# A nanobody against a TetR-type protein from Halieaceae

The starting design was a 113-residue nanobody (VHH), modelled against an HTH tetR-type domain-containing protein from Halieaceae. All structures and binding effects described here were computed, not measured, and may be mistaken.

Target sequence, possibly a single domain: MDKPKGNAREDILNTAERLFAENGIQNVSLREINAEAGYSAAALHYHFRSRDGLLEALLLKRQEPVMTLRAELLQPLQEERRPSVESLAEALVMPFAHPILNDPETGLTAVKFLFRAYVEQSHHGQIRKTTERSLKTFEPLLARALPDLDQTRRRSRWLLATELTFQGLANMDAIMALSKQSHARKSREQYVQTLITFIAGGLRYRG

Starting nanobody: QVQLQESGGGLVQAGGSLRLSCAASGNTYSIFTMGWYRQAPGKEREFVAAIMRSGNASYADSVKGRFTISRDNAKNTVYLQMNSLKPEDTAVYYCASGAKKYWGQGTQVTVSS

In silico complex, binder last:
Amino acid sequence: MDKPKGNAREDILNTAERLFAENGIQNVSLREINAEAGYSAAALHYHFRSRDGLLEALLLKRQEPVMTLRAELLQPLQEERRPSVESLAEALVMPFAHPILNDPETGLTAVKFLFRAYVEQSHHGQIRKTTERSLKTFEPLLARALPDLDQTRRRSRWLLATELTFQGLANMDAIMALSKQSHARKSREQYVQTLITFIAGGLRYRG
Amino acid sequence: QVQLQESGGGLVQAGGSLRLSCAASGNTYSIFTMGWYRQAPGKEREFVAAIMRSGNASYADSVKGRFTISRDNAKNTVYLQMNSLKPEDTAVYYCASGAKKYWGQGTQVTVSS
């Protein structure tokens, strides 16, 4: 009954991710994960100790590539006196969107999981710390890009942009279907660009 | 494993124009930013311009309005159109990508008065 040689830790993580993305984090038990993955409760305990340990490991796994790509996108903006709002919106969205464009099945599952975590666990220590780190990273750049807005308005617009990023990406295929777009890669690329442009418009609005 | 190859450098009179090219090869799907840095003799390497895969561009203040960066994603190539060149633009111009993870060999641009 042994699974092929591989990484049991990764198999459990991938199974948990799919179940969390599909059903919501609150609605998935360790027993369901074990049954679906084909591993014992002892194996899961050995690798993660608890449900919270599993959740934290999965969050870190999915957040690391986001932070890496975001740092790449933000690096040239650090050199500019007045970075464009469009470039900042791309730096917010593209790190989540790129996995979808590269491999839709895996990428959509990952972003749906992160959206569930953001919605269900927003007051959880790990999610709160991630939100605070994002604000701290973007705030100096936003201040230079939007010098006429005070800090409170910049912050609330950025938080709304973050909400829309998760919602817009997690529900991408449904939104595209309603607007009569195919799910071809080119159409997904165009949708992501539309989302970035929409967010940039909201960030820079002067009313 | 990304390789960057610059071309288009040379000697030009002040007020003239040059167009630099940088072609990327290898695992280029992992490159989201490409750009140009320059280094004059005895000075630190400095940022010139960068462009995201989307076409969103960034420029150093000293070149804004005179230089234009563009890219052809199908060819994995980035171009720097340099107009209204000044002697202080004289430098070795380096192509860079991946948050300065990958660098080309550099191409000399010399602007005579």

Residues are numbered sequentially along each chain, not by an antibody scheme.

The nanobody lay across a mostly helical surface. In CDR1, F32 rested against the target's L69, M94 and H98, and the backbones of F32 and T33 hydrogen-bonded to its E72. In CDR2, M52 touched the target's L73, S87 and E90, while S54 and N56 hydrogen-bonded to E90. Further along, the binder's S58, Y59 and D61 engaged a target loop at E80 and R81. CDR3 and the framework residues Y37 and F47 covered the target's helix from E72 to E79.

Each variant added one change to the best design so far and was compared with it.

## The margins of CDR2 and CDR3

Variant R53V had far lower predicted affinity than the starting design. The binder's R53, in CDR2, had no lasting contact with the target, and the valine variant could not be placed reliably, so contacts did not explain the loss. A positive charge may have been useful near this glutamate-rich surface.

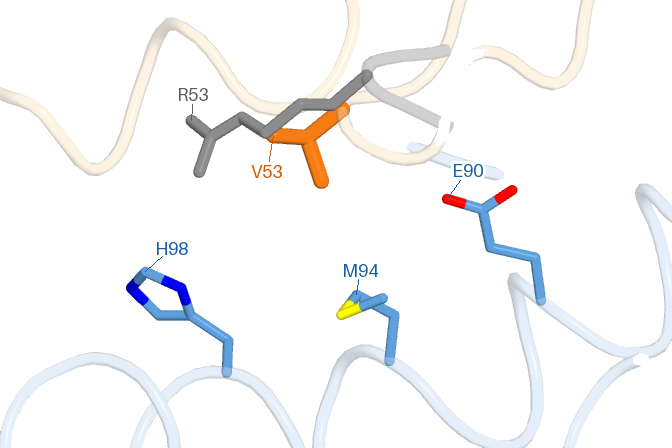
R53V near the target's E90, M94 and H98, with the old side chain gray, the new one orange and target residues blue. Here and below, any dashes link polar atoms that lie close in one sampled model; the text follows the consensus of the predictions, so the two can differ.

As far as predicted binding went, A57T was detrimental. This CDR2 alanine only grazed the target's E80, and threonine gave no dependable model of the complex. The cause was unclear, although a branched side chain might have disturbed the neighbouring binder residues.

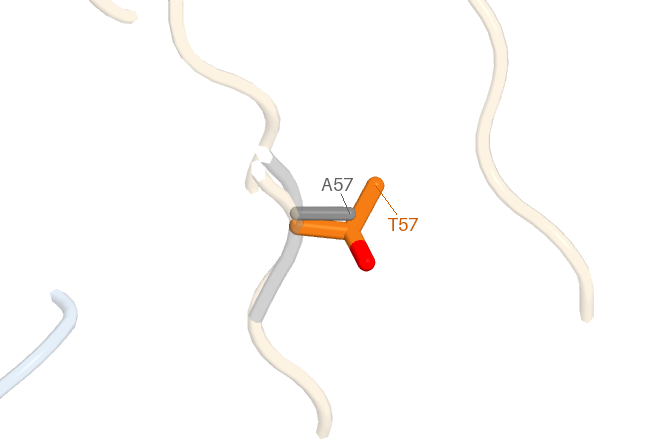
A57T, with no target residue close enough to be drawn.

Next, A99S was examined, and computed binding was diminished by it. The CDR3 alanine had nestled against the target's E72 and Q75, whereas the serine variant's position remained uncertain. Perhaps the added hydroxyl gave up water without finding a partner.

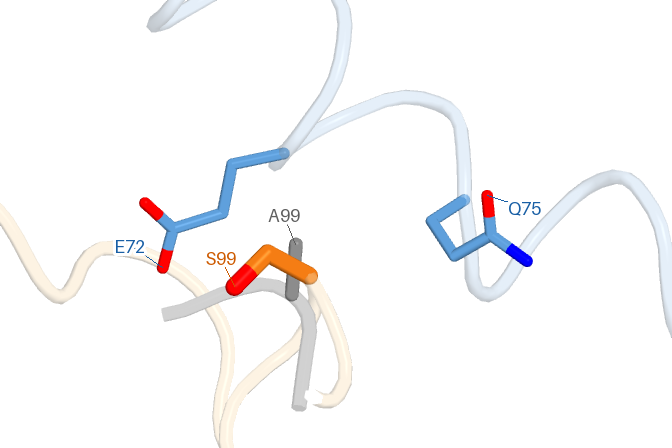
A99S beside the target's E72 and Q75.

## CDR2 and the surface around target E90

The M52F variant was kept, as it was predicted to bind better. Methionine had packed against the target's L73, S87 and E90. Phenylalanine retained all three and also reached L77. Its broad, rigid ring probably covered the two leucines more fully than the flexible methionine could. Subsequent variants carried F52.

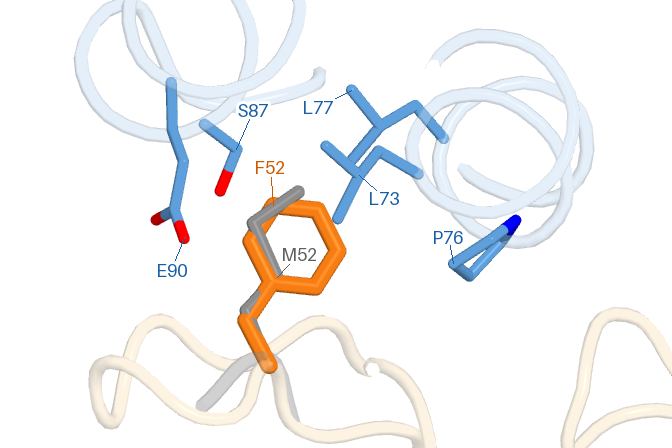
M52F among the target's L73, P76, L77, S87 and E90.

Predicted binding with N56D worsened sharply. The CDR2 asparagine had hydrogen-bonded to the target's E90, and no convincing complex emerged with aspartate. Although similar in shape, aspartate lacks the amide hydrogen donor and carries a negative charge, which E90 and nearby E86 would probably repel.

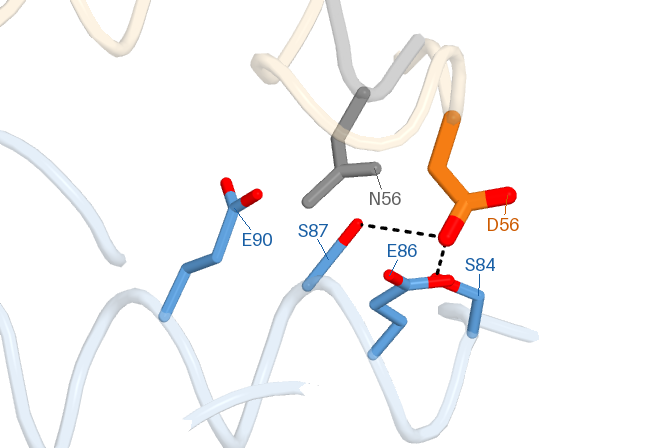
N56D near the target's S84, E86, S87 and E90.

## The helix bearing target E72

G98Y seemed to diminish modelled affinity greatly. This CDR3 glycine made only glancing contact with the target's E72, and the tyrosine variant had no well-defined placement. There may have been no room for a ring, or the loop may have needed glycine's backbone freedom.

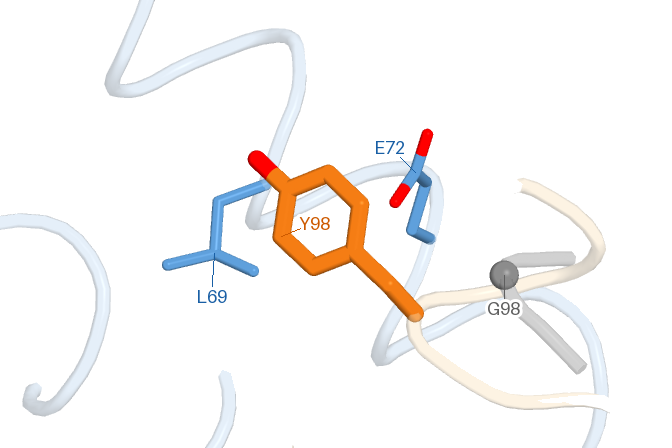
G98Y near the target's L69 and E72.

Variant T33Y had far lower predicted affinity than the best design so far. In that design, T33 of CDR1 hydrogen-bonded to the target's E72 through both backbone and side chain, and packed against E72 and L73. Tyrosine yielded no trustworthy arrangement, suggesting that it was too bulky for a position so close to the helix.

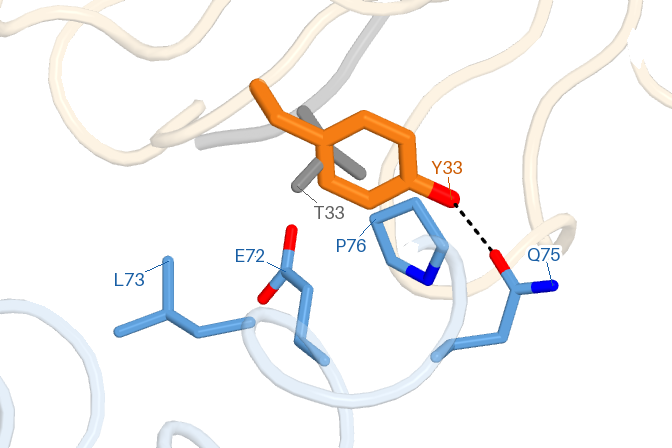
T33Y beside the target's E72, L73, Q75 and P76.

## The polar tip of CDR2

For computed binding, N56I was detrimental. Isoleucine lay against the target's E86, S87 and E90, and the binder's K100 gained a salt bridge to the target's E79, but the asparagine's hydrogen bond to E90 was gone. Together with N56D, this suggested that the position favored a neutral hydrogen donor, and that added packing did not make up for losing it.

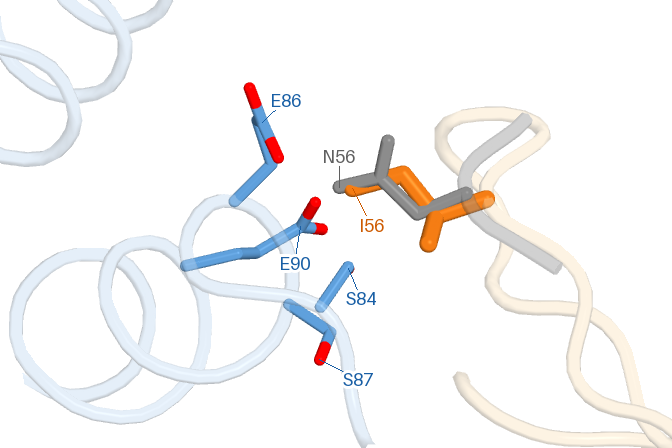
N56I near the target's S84, E86, S87 and E90.

When S54H was examined, predicted binding was greatly diminished. The serine had supplied CDR2's other hydrogen bond to the target's E90, and the histidine variant could not be positioned with confidence. Histidine can also donate hydrogen bonds, but its larger ring probably could not match the serine's geometry.

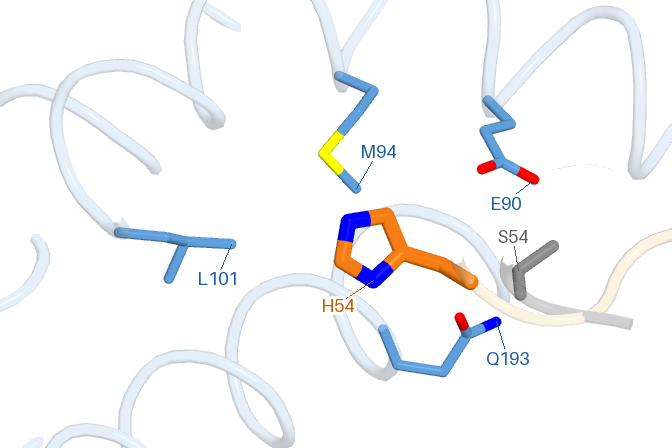
S54H near the target's E90, M94, L101 and Q193.

## CDR2 against the target's E80 loop

The S58I variant was dropped, with much weaker predicted binding. The binder's serine had both touched and hydrogen-bonded to the target's E80. Isoleucine, larger and unable to make that bond, gave no reliable complex in which to separate the effects of size and polarity.

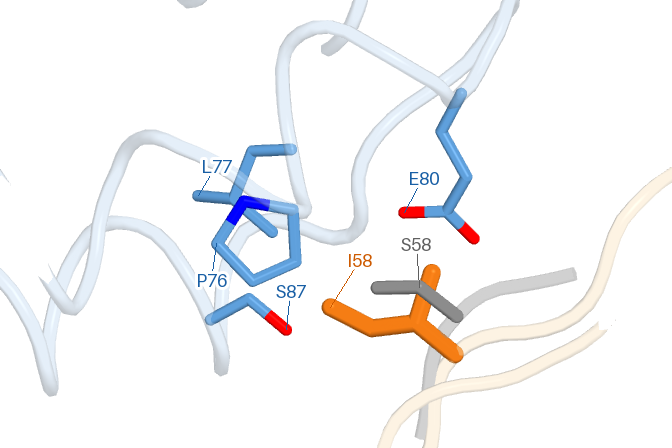
S58I near the target's P76, L77, E80 and S87.

Modelled binding with S58L worsened markedly. Leucine reached the target's P76, L77 and E80 but gave up the serine's hydrogen bond. Elsewhere, the binder lost the packing of F47 on P76, the bond from N56 to E90 and the backbone bond from Y59 to E80. New links from its N56 to the target's S87 and from its K100 to E79 did not compensate. The leucine apparently pushed the interface out of register.

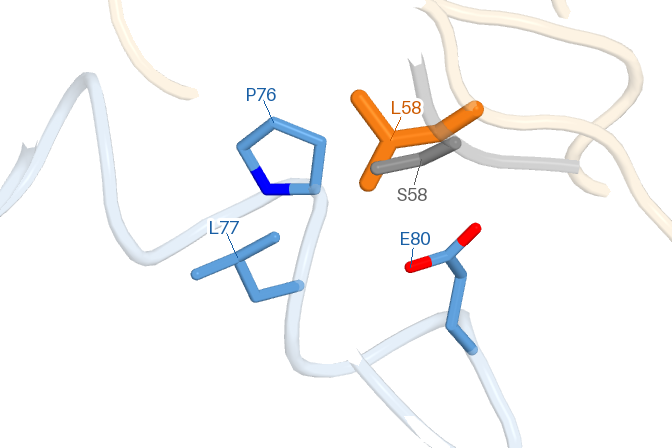
S58L beside the target's P76, L77 and E80.

S58V seemed to leave predicted affinity intact, and the serine was retained. Valine also lacked the hydrogen bond, but packed against the target's P76 and E80 without other contacts changing. The bond therefore appeared replaceable, and bulk was the likelier problem with isoleucine and leucine.

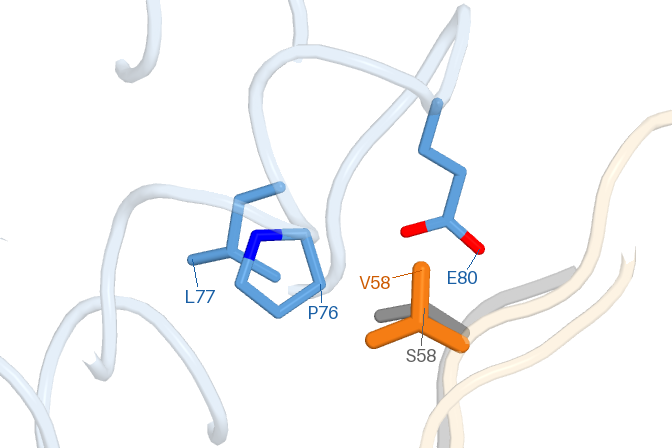
S58V beside the target's P76, L77 and E80.

## CDR1 across the target helices

Variant Y29F had far lower computed affinity than the best design so far. The CDR1 tyrosine had rested against the target's H98 and N102, while the phenylalanine variant found no clear position. Because only a hydroxyl was removed, a polar interaction may have mattered, though ring packing alone did not explain the result.

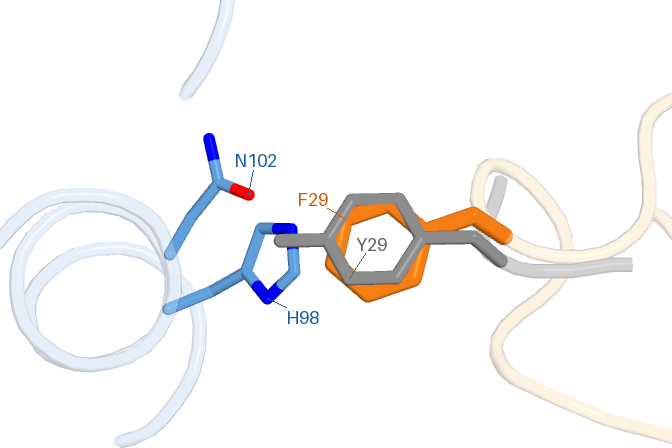
Y29F beside the target's H98 and N102.

As far as predicted binding went, T33V was strongly beneficial, and it joined F52 in the best design so far. Valine has nearly threonine's shape, with a methyl replacing the hydroxyl. It lost the side-chain hydrogen bond to the target's E72, but kept the backbone bond and the packing on E72 and L73, and added P76. Given the result with tyrosine, this site appeared to suit a compact, nonpolar residue.

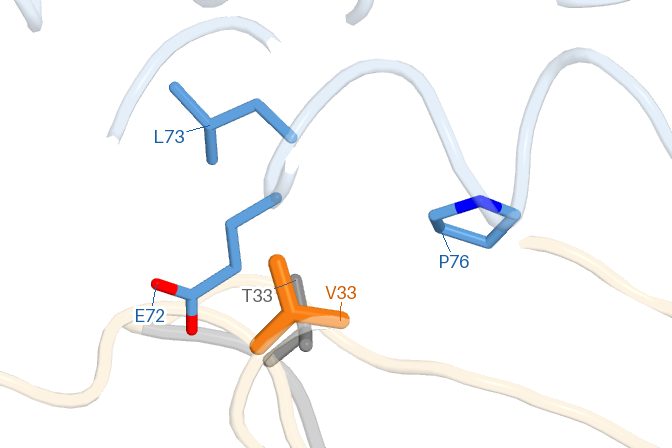
T33V against the target's E72, L73 and P76.

With F32L, computed binding was greatly diminished. Leucine still touched the target's L69, M94 and H98, and added L73, but this CDR1 position lost its backbone hydrogen bond to E72. The neighbouring V33 lost its own backbone bond to E72 and its contact with P76. The phenylalanine ring probably held the loop where both bonds could form.

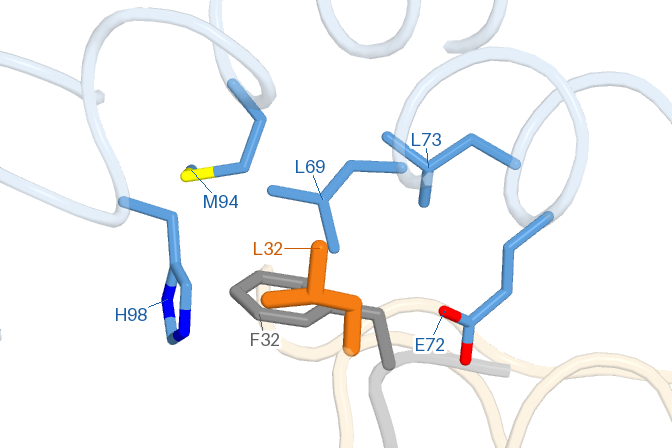
F32L among the target's L69, E72, L73, M94 and H98.

## The assembled interface

The best design overall was T33V/M52F, predicted to bind far better than the start, with a confidently modelled interface. In this complex the binder's Y29 also hydrogen-bonded to the target's R185, offering a possible reason for the Y29F result.

Final nanobody: QVQLQESGGGLVQAGGSLRLSCAASGNTYSIFVMGWYRQAPGKEREFVAAIFRSGNASYADSVKGRFTISRDNAKNTVYLQMNSLKPEDTAVYYCASGAKKYWGQGTQVTVSS

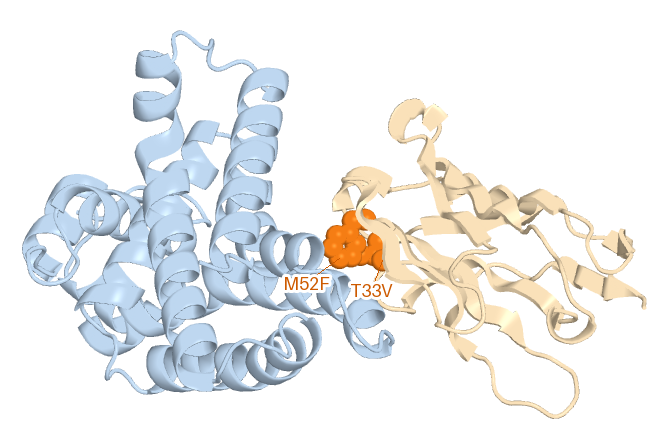
The whole final complex, with the target pale blue, the binder pale orange and the changed side chains V33 and F52 as orange spheres.

The predictions favored well-fitted hydrophobic side chains at the centre: a compact valine at binder position 33 against the target's L73 and P76, a phenylalanine at 52 across L73 and L77, and another at 32 against L69, M94 and H98. Backbone hydrogen bonds from positions 32 and 33 to the target's E72 accompanied this packing.

Around that centre, they favored small, neutral donors at binder positions 54 and 56 for the target's E90, serine or valine at 58 beside E80, and retention of the binder's Y29, R53, A57, G98 and A99. They disfavored a negative charge near E90, large side chains at 33, 54, 58 or 98, and new packing gained at the cost of hydrogen bonds to E90 or backbone bonds to E72 and E80.